# Reading an antibody interface with zinc D-Ala-D-Ala carboxypeptidase

The target is zinc D-Ala-D-Ala carboxypeptidase.

Target sequence: MNTAHFKEKEFACKCCGETKPNSELMAVLQLVRLHFNKPVVITSSYRCQKHNKAVGGASKSKHLEGIAADIQVKDIEPMEVYHLLDSIFPNHYGIGSYKTFTHIDVRPTKARW

Starting antibody Fv, numbered sequentially along each chain: VH: QVQLQQSGAELMKPGASVKISCKATGYTFTDFLMEWVKQRPGHGLEWIGEINLNNGKINYNEKFKGKATFTADTSSNTAYMQLSSLTSEDSAVYYCARFPLFSSDEVYYWGQGTSVTVSS VL: DIKMTQSPSSMYASLGERVTITCKASQDVGHKLSWFQQKPGKSPKTLIYRASNLADGVPSRFSGSGSGQDYSLTISSLEYEDMGIYYCLQIFGKTDTFGSGTKLEIK

A model of the two together, with the target as the first chain:
């Protein structure tokens, strides 16, 4: 599955190339791309068990489920991306701000960090 | 295997400028921020700022704007910090340290430090 | 800027003693806090990141805890090699800020 700005391969595990496509996640990232009108780089999305362990990911990480992405938006601070996502989706999804990227996952409940 | 090798000690006169180098080996240079930190004896550690080695974006501590200038040469895997208009307050050990752009494993890796002494 | 108040500024402790060093931030820093150790004559070294994650190769006697404004580094049983200066660092704000350091000496 693809959107106007995102290909399925951009969500693949970096170590093995396997994918767990998620249309809800891709639609969320399409909204981010349209809002900022800047390139969105997916630095990590689906992680297989091996890769998740190698990068220090949690055993229950939403990246293992294929519903998470760590993203960077060109020339936009991670906190600004966080605030956009929180404002659009105030009552659900997992959203986290890191020093160099923003995490988004499409869990049905609200989590913020 | 990962190494940040800084340039050697500098003895400088007041009002001069100095340029400290930080050469990276053993990893992908452009996957990191390069952090710069000042340490005066008895004053602890002070963050000067950082350069994103992937896109060139710079963030200075306001205290060091006009004092410090960051550059990098990706062809030589070397980051630089220039200090201008040196005074005795600039006498310190200066560190470079890398910080990952693409990982939540937020471990700093530090250079060996460069001593700058500004004579009175 | 976010101010980091680190306590104590220095301390003496005996081998095998439990040691706790604290940092208080002037505002909530969202677990975006690291701890560093600097042994005499050496560069700083990451001990803990994001408040409680132990860096690879750091002995398990080190642990970090805290949330909001209040953070602690604990050494469960002090060893001679733990002598040095300890710093916290917050990376929540636009300007990263270190605590003032805690000098740890063996008595």
């Amino acid at each position: 599955m693809n959107t106007a700005h995102f290909k399925e391969k951009e969500f693949a595990c970096k170590c093995c190339g396997e994918t767990k496509p998620n249309s809800e996640l891709m639609a969320v990232l399409q909204l981010v791309r349209l809002h900022f009108n800047k390139p969105v780089v997916i630095t990590s999305s689906y992680r297989c068990q091996k890769h998740n362990k190698a990068v220090g990911g949690a055993s229950k990480s939403k990246h293992l489920e294929g519903i998470a992405a760590d993203i960077q938006v060109k020339d936009i601070e991670p906190m600004e991306v966080y605030h956009l996502l929180d404002s659009i989706f105030p009552n659900h999804y997992g959203i986290g701000s890191y020093k160099t990227f923003t995490h988004i996952d499409v869990r049905p409940t609200k989590a913020r960090w | 295997q990962v190494q940040l090798q800084q340039s050697g000690a500098e003895l400088m006169k007041p009002g001069a400028s100095v340029k400290i180098s930080c050469k990276a080996t053993g990893y992908t240079f452009t996957d990191f921020l390069m952090e710069w930190v000042k340490q005066r004896p008895g004053h602890g550690l002070e963050w000067i700022g950082e350069i994103n080695l992937n896109n060139g974006k710079i963030n200075y501590n306001e205290k060091f704007k006009g004092k410090a200038t960051f550059t990098a040469d990706t062809s030589s895997n070397t980051a630089y910090m220039q200090l201008s208009s040196l005074t005795s307050e600039d006498s310190a050990v200066y560190y470079c340290a890398r910080f990952p752009l693409f990982s939540s494993d937020e471990v700093y890796y530090w250079g060996q430090g460069t001593s700058v002494t500004v004579s009175s | 800027d976010i101010k980091m108040t680190q306590s104590p500024s220095s301390m003496y402790a005996s081998l095998g003693e439990r040691v706790t060093i604290t940092c208080k931030a002037s505002q909530d820093v969202g677990h975006k806090l690291s701890w560093f150790q600097q042994k005499p004559g050496k560069s700083p070294k990451t001990l803990i990141y994001r408040a409680s994650n132990l860096a690879d190769g750091v002995p398990s006697r080190f642990s970090g805890s805290g949330s909001g404004q209040d953070y602690s580094l604990t050494i469960s049983s002090l060893e001679y090699e733990d002598m040095g200066i300890y710093y916290c660092l917050q990376i929540f704000g636009k300007t990263d800020t270190f605590g003032s350091g805690t000098k740890l000496e063996i008595k």

All structures and outcomes here are computed predictions, and none has been measured in the lab.

## 1. Heavy-chain E50Y, L101S and Y108E

Heavy-chain E50 forms a salt bridge with target K99, which Y108 grazes. L101 packs against target T100 and hydrogen-bonds to it through its backbone. Would you expect these substitutions to help engagement?

Prediction: No, they should hinder it.

No reliable pose emerges. Losing the salt bridge may hurt, but the three effects cannot be separated.

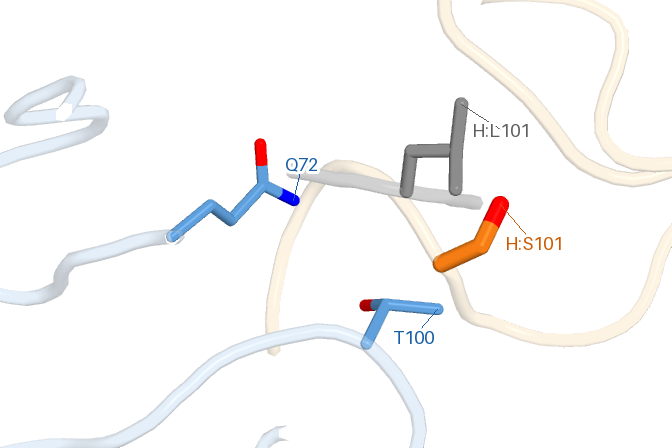
Heavy-chain L101S laid onto the earlier pose near Q72 and T100, with the old side chain gray, the new one orange and target residues blue. Here and below, any dashes link polar atoms that lie close in one sampled model; the discussion ignores those that don't recur across predictions.

## 2. Heavy-chain L33K

Heavy-chain L33 rests against target K99 and T100. Does lysine here make a weaker binder?

Prediction: Yes, much weaker.

The model cannot place this variant confidently. A positive charge beside target K99 probably repels it.

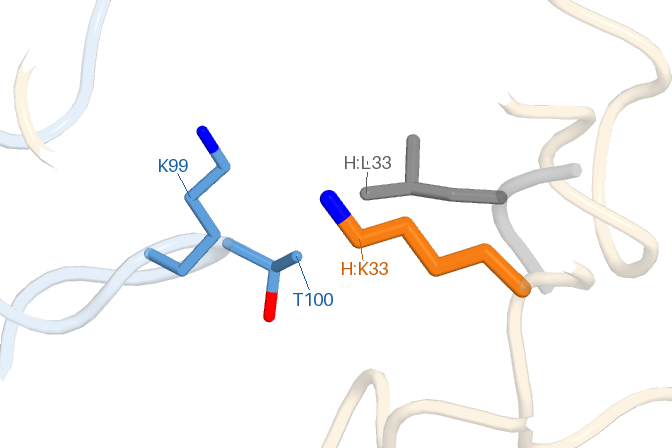
Heavy-chain L33K with target K99 and T100.

## 3. Light-chain K32D

Light-chain K32 packs against target S97 and Y98 and hydrogen-bonds to the S97 backbone. Might aspartate weaken binding?

Prediction: Yes, considerably.

The pose becomes uncertain. Aspartate cannot donate a side-chain hydrogen bond, and its charge may sit poorly near backbone carbonyls.

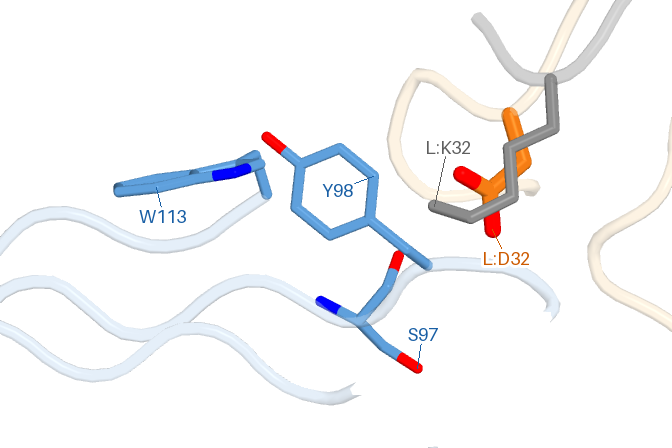
Light-chain K32D with target S97, Y98 and W113.

## 4. Heavy-chain S104P and light-chain G30L

Heavy-chain S104 lies against target Y98, while light-chain G30 has no steady contact. What is the expected outcome?

Prediction: Probably improved binding, making this the best design so far.

P104 stays on Y98, and L30 reaches target M79 and Y82. Heavy-chain E106 gains packing on Y98 and a hydrogen bond to the K99 backbone, while light-chain K32 bonds to the Y98 backbone. A stiffer loop and added hydrophobic contact could both contribute.

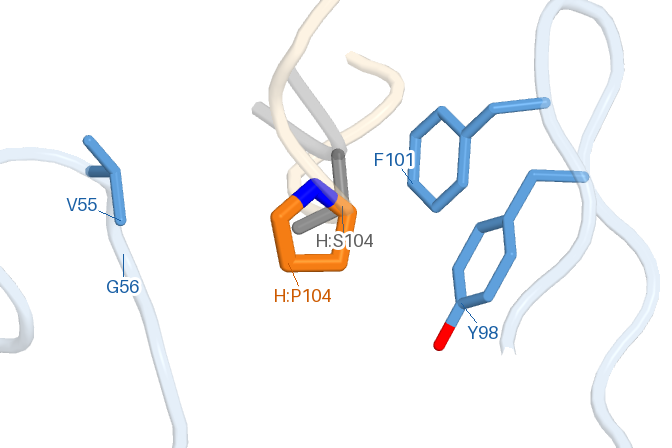
Heavy-chain S104P with target V55, G56, Y98 and F101.

## 5. Light-chain K32N

Light-chain K32 now touches target M79 and S97, hydrogen-bonding to S97 and the Y98 backbone. Would you expect asparagine to help?

Prediction: Yes, it should, and N32 is carried forward.

N32 keeps only a bond to S97. Light-chain R50 gains one to that residue's backbone, while heavy-chain E106 loses its Y98 packing. Unlike aspartate, asparagine is neutral and can donate hydrogen bonds, which may explain their opposite outcomes.

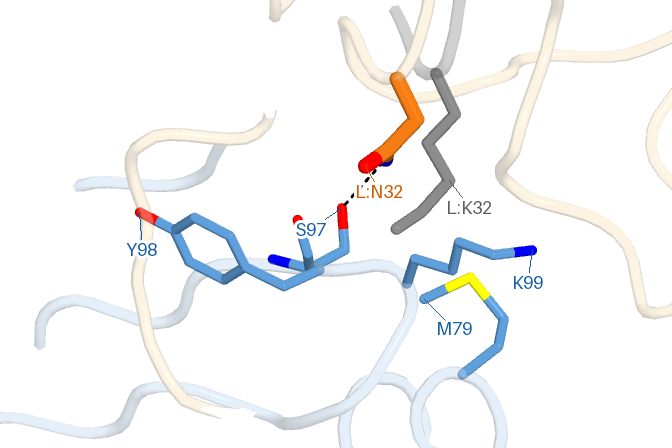
Light-chain K32N with target M79, S97, Y98 and K99.

## 6. Heavy-chain F99Q, S103D and P104L

Heavy-chain F99 packs against target K99 and T100, S103 bonds to the V55 backbone, and P104 touches Y98. Do these substitutions weaken binding?

Prediction: Yes, by a wide margin.

No dependable pose remains. Removing both an aromatic ring and a proline may unsettle CDR-H3, the heavy chain's third binding loop.

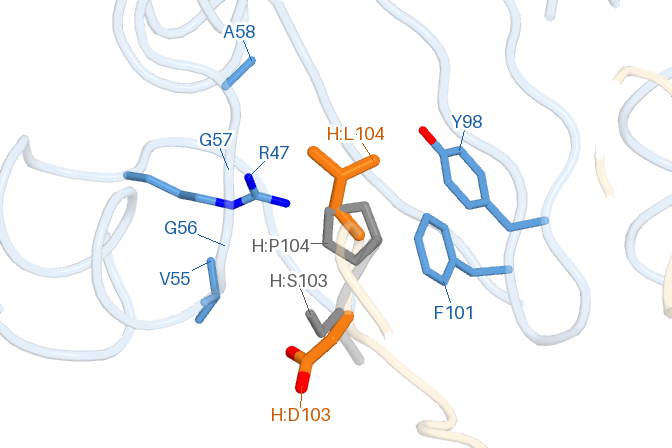
Heavy-chain S103D and P104L laid onto the earlier pose near target V55, G56, Y98 and F101.

## 7. Light-chain G93S

Light-chain G93 makes no lasting target contact. Might serine make this a weaker binder?

Prediction: Not weaker, just about equivalent, so G93 stays.

Serine also finds no steady partner. Neighboring K94 gains packing on target E77, without apparent benefit.

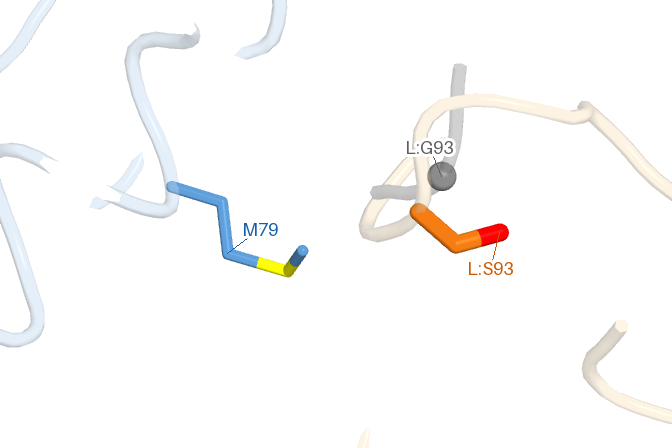
Light-chain G93S with target M79.

## 8. Heavy-chain D105L and E106L, light-chain L30F

Heavy-chain D105 brushes target V55, E106 bonds to the K99 backbone, and light-chain L30 packs against Y82. What outcome should we expect?

Prediction: Probably diminished binding.

The new side chains all find partners: L105 on target V55, L106 on Y98 and F101, and F30 on W113. However, the E106 bond disappears, heavy-chain K57 loses its salt bridge with target E77, and heavy-chain L101 shifts from T100 to Q72. These losses may outweigh the added packing.

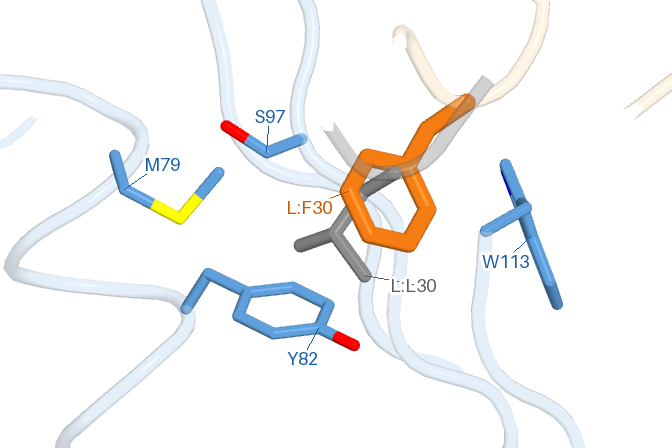
Light-chain L30F with target M79, Y82, S97 and W113.

## 9. Light-chain N53R

Light-chain N53 has no consistent target contact. Would you expect arginine to help engagement?

Prediction: Yes, it should help, and R53 joins the best design so far.

Arginine only grazes target G56, so the contacts do not explain the gain.

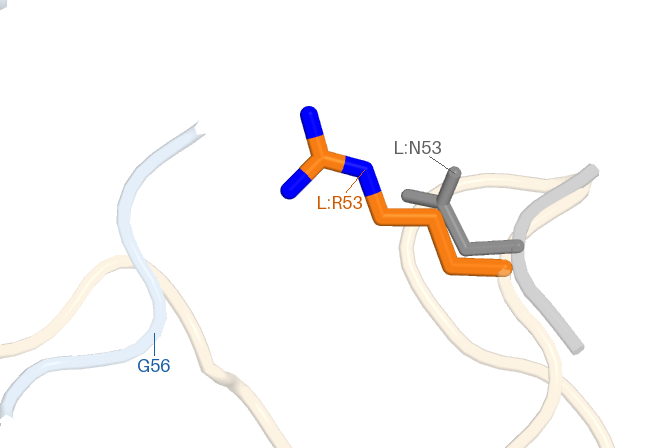
Light-chain N53R with target G56.

## 10. Heavy-chain L33D, F99I and L101N

Heavy-chain L33 and F99 pack against target K99 and T100, while L101 packs on T100 and makes a backbone bond to it. Does replacing all three weaken binding?

Prediction: Yes, severely.

The variant has no trustworthy pose. It probably strips away too much hydrophobic surface around T100, though no single substitution can be blamed.

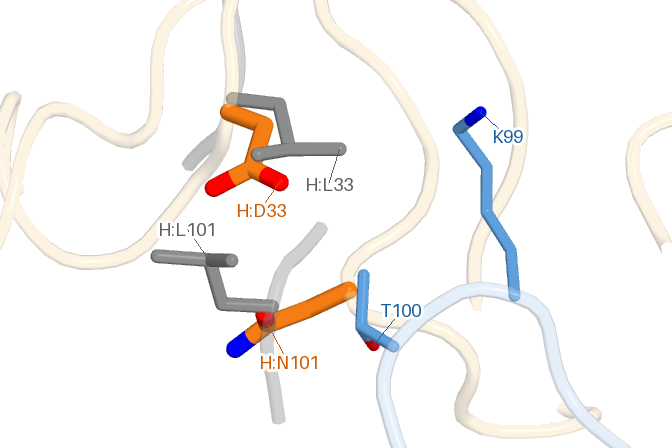
Heavy-chain L101N and L33D laid onto the earlier pose near target K99 and T100.

## 11. Heavy-chain P104S

Heavy-chain P104 sits against target Y98. Might returning to serine weaken binding?

Prediction: Yes, a weaker binder, so proline stays.

Serine still touches Y98. Heavy-chain S103 and E106 lose their bonds to the target backbone, while P100 and L101 gain backbone bonds to target T100 and Q72. This isolated reversal suggests that proline helps by shaping the loop.

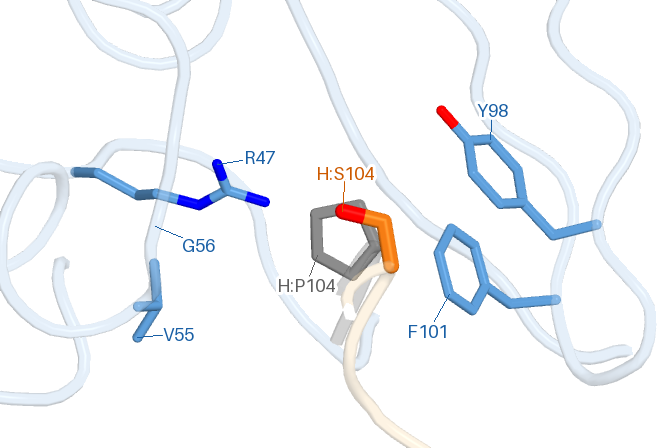
Heavy-chain P104S with target V55, G56, Y98 and F101.

## 12. Heavy-chain Y108R, light-chain L30F and D96F

Heavy-chain Y108 skims target K99, light-chain L30 touches Y82, and light-chain D96 forms a salt bridge with K99. What is the likely outcome?

Prediction: Probably greatly diminished binding.

The model settles on no convincing pose. Removing an acid and adding a positive charge near K99 is a plausible cause, although neither is tested alone.

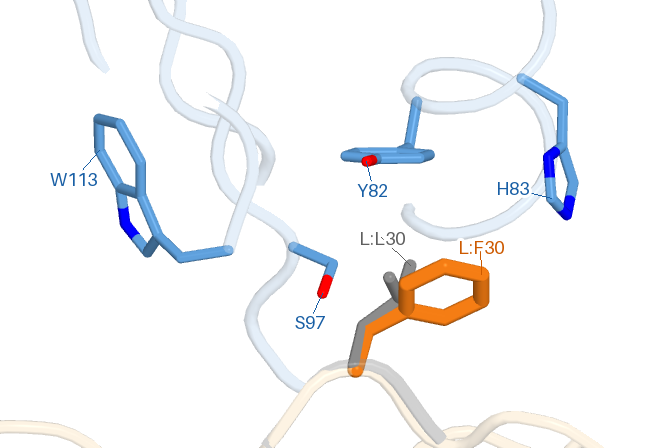
Light-chain L30F laid onto the earlier pose near target Y82, H83, S97 and W113.

## 13. Light-chain L30K

Light-chain L30 leans on target Y82. Would you expect lysine to help?

Prediction: No, engagement seems unaffected, and leucine is retained.

K30 packs against Y82 and W113, its long carbon chain perhaps standing in for leucine. CDR-H3 gains contacts with target Q72 and V55 but loses the S103 and E106 bonds and P104's packing on Y98. Those bonds therefore seem replaceable.

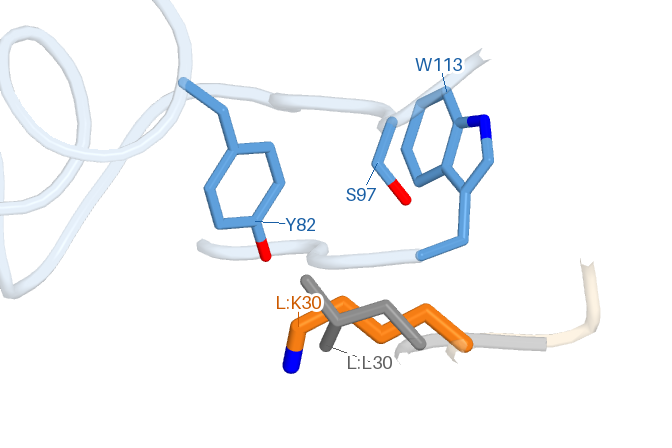
Light-chain L30K with target Y82, S97 and W113.

## 14. Heavy-chain S103M

Heavy-chain S103 hydrogen-bonds to the backbone of target V55. Does methionine make a weaker binder?

Prediction: No, binding is essentially unchanged, and serine remains.

M103 and its neighbor P104 both pack against V55, apparently compensating for the lost bond.

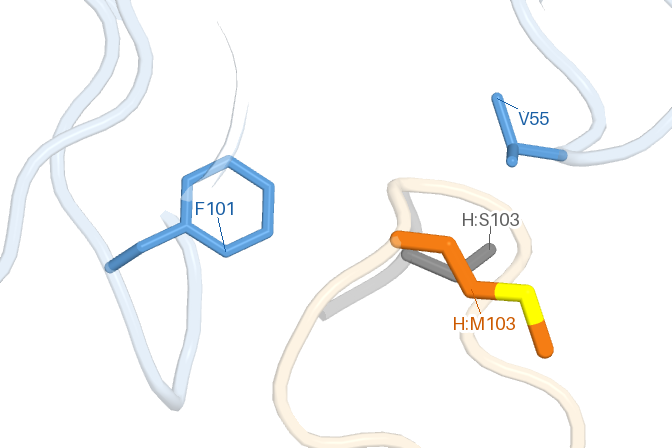
Heavy-chain S103M with target V55 and F101.

## 15. Light-chain F92Y

Light-chain F92 packs against target M79 and S97. Might tyrosine weaken binding?

Prediction: Not weaker, just comparable, so F92 is kept.

Y92 holds on to M79 and trades S97 packing for a hydrogen bond to target H83, seemingly an even exchange.

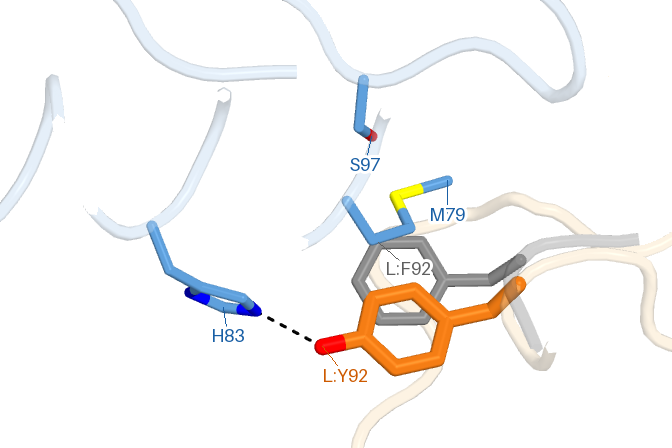
Light-chain F92Y with target M79, H83 and S97.

## 16. Heavy-chain L53T and D105T, light-chain I91T

Heavy-chain L53 has no steady contact, D105 barely reaches target V55, and light-chain I91 packs against K99. What is the expected outcome?

Prediction: Probably improved binding, and all three are carried forward.

T53 still lacks a steady partner, T105 brushes V55 and G56, and T91 stays on K99. Heavy-chain P100 and L101 gain backbone bonds to target T100 and Q72, light-chain L30 reaches S97, and heavy-chain L33 loses its K99 contact. The loops may fit better, but those backbone bonds also appear in poorer variants, leaving the cause unclear.

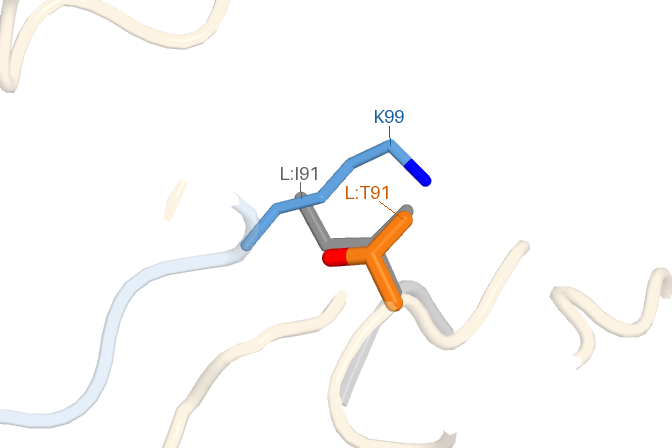
Light-chain I91T with target K99.

## What this target wants

The best design overall is variant 16, with heavy-chain L53T, S104P and D105T and light-chain G30L, K32N, N53R and I91T. It is predicted to bind far better than the start, with a confidently modelled interface.

Final sequence: VH: QVQLQQSGAELMKPGASVKISCKATGYTFTDFLMEWVKQRPGHGLEWIGEINTNNGKINYNEKFKGKATFTADTSSNTAYMQLSSLTSEDSAVYYCARFPLFSPTEVYYWGQGTSVTVSS VL: DIKMTQSPSSMYASLGERVTITCKASQDVLHNLSWFQQKPGKSPKTLIYRASRLADGVPSRFSGSGSGQDYSLTISSLEYEDMGIYYCLQTFGKTDTFGSGTKLEIK

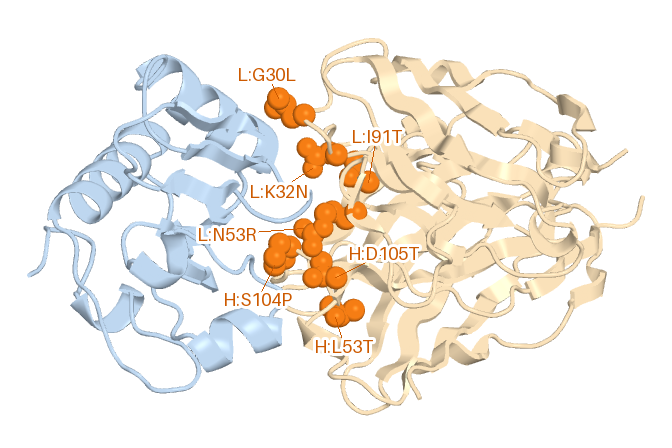
The final complex, with the target pale blue, the binder pale orange and side chains that differ from the start as orange spheres.

The predictions favor a binder built around target residues S97 to T100. Acids at heavy-chain E35 and E50 and light-chain D96 pair with K99, while hydrophobic heavy-chain L33, F99 and L101 cover T100. Farther out, heavy-chain K57 pairs with target E77.

Single substitutions support proline at heavy-chain 104 beside Y98, a neutral amide at light-chain 32 beside S97 and, for unclear reasons, arginine at light-chain 53. The edges look more tolerant: light-chain 30 accepts leucine or lysine, light-chain 92 phenylalanine or tyrosine, and heavy-chain 103 serine or methionine.

The predictions disfavor lysine at heavy-chain 33 and aspartate at light-chain 32. Combined substitutions also caution against removing the acids around K99, thinning the hydrophobic cover on T100, or trading polar contacts for greasy bulk.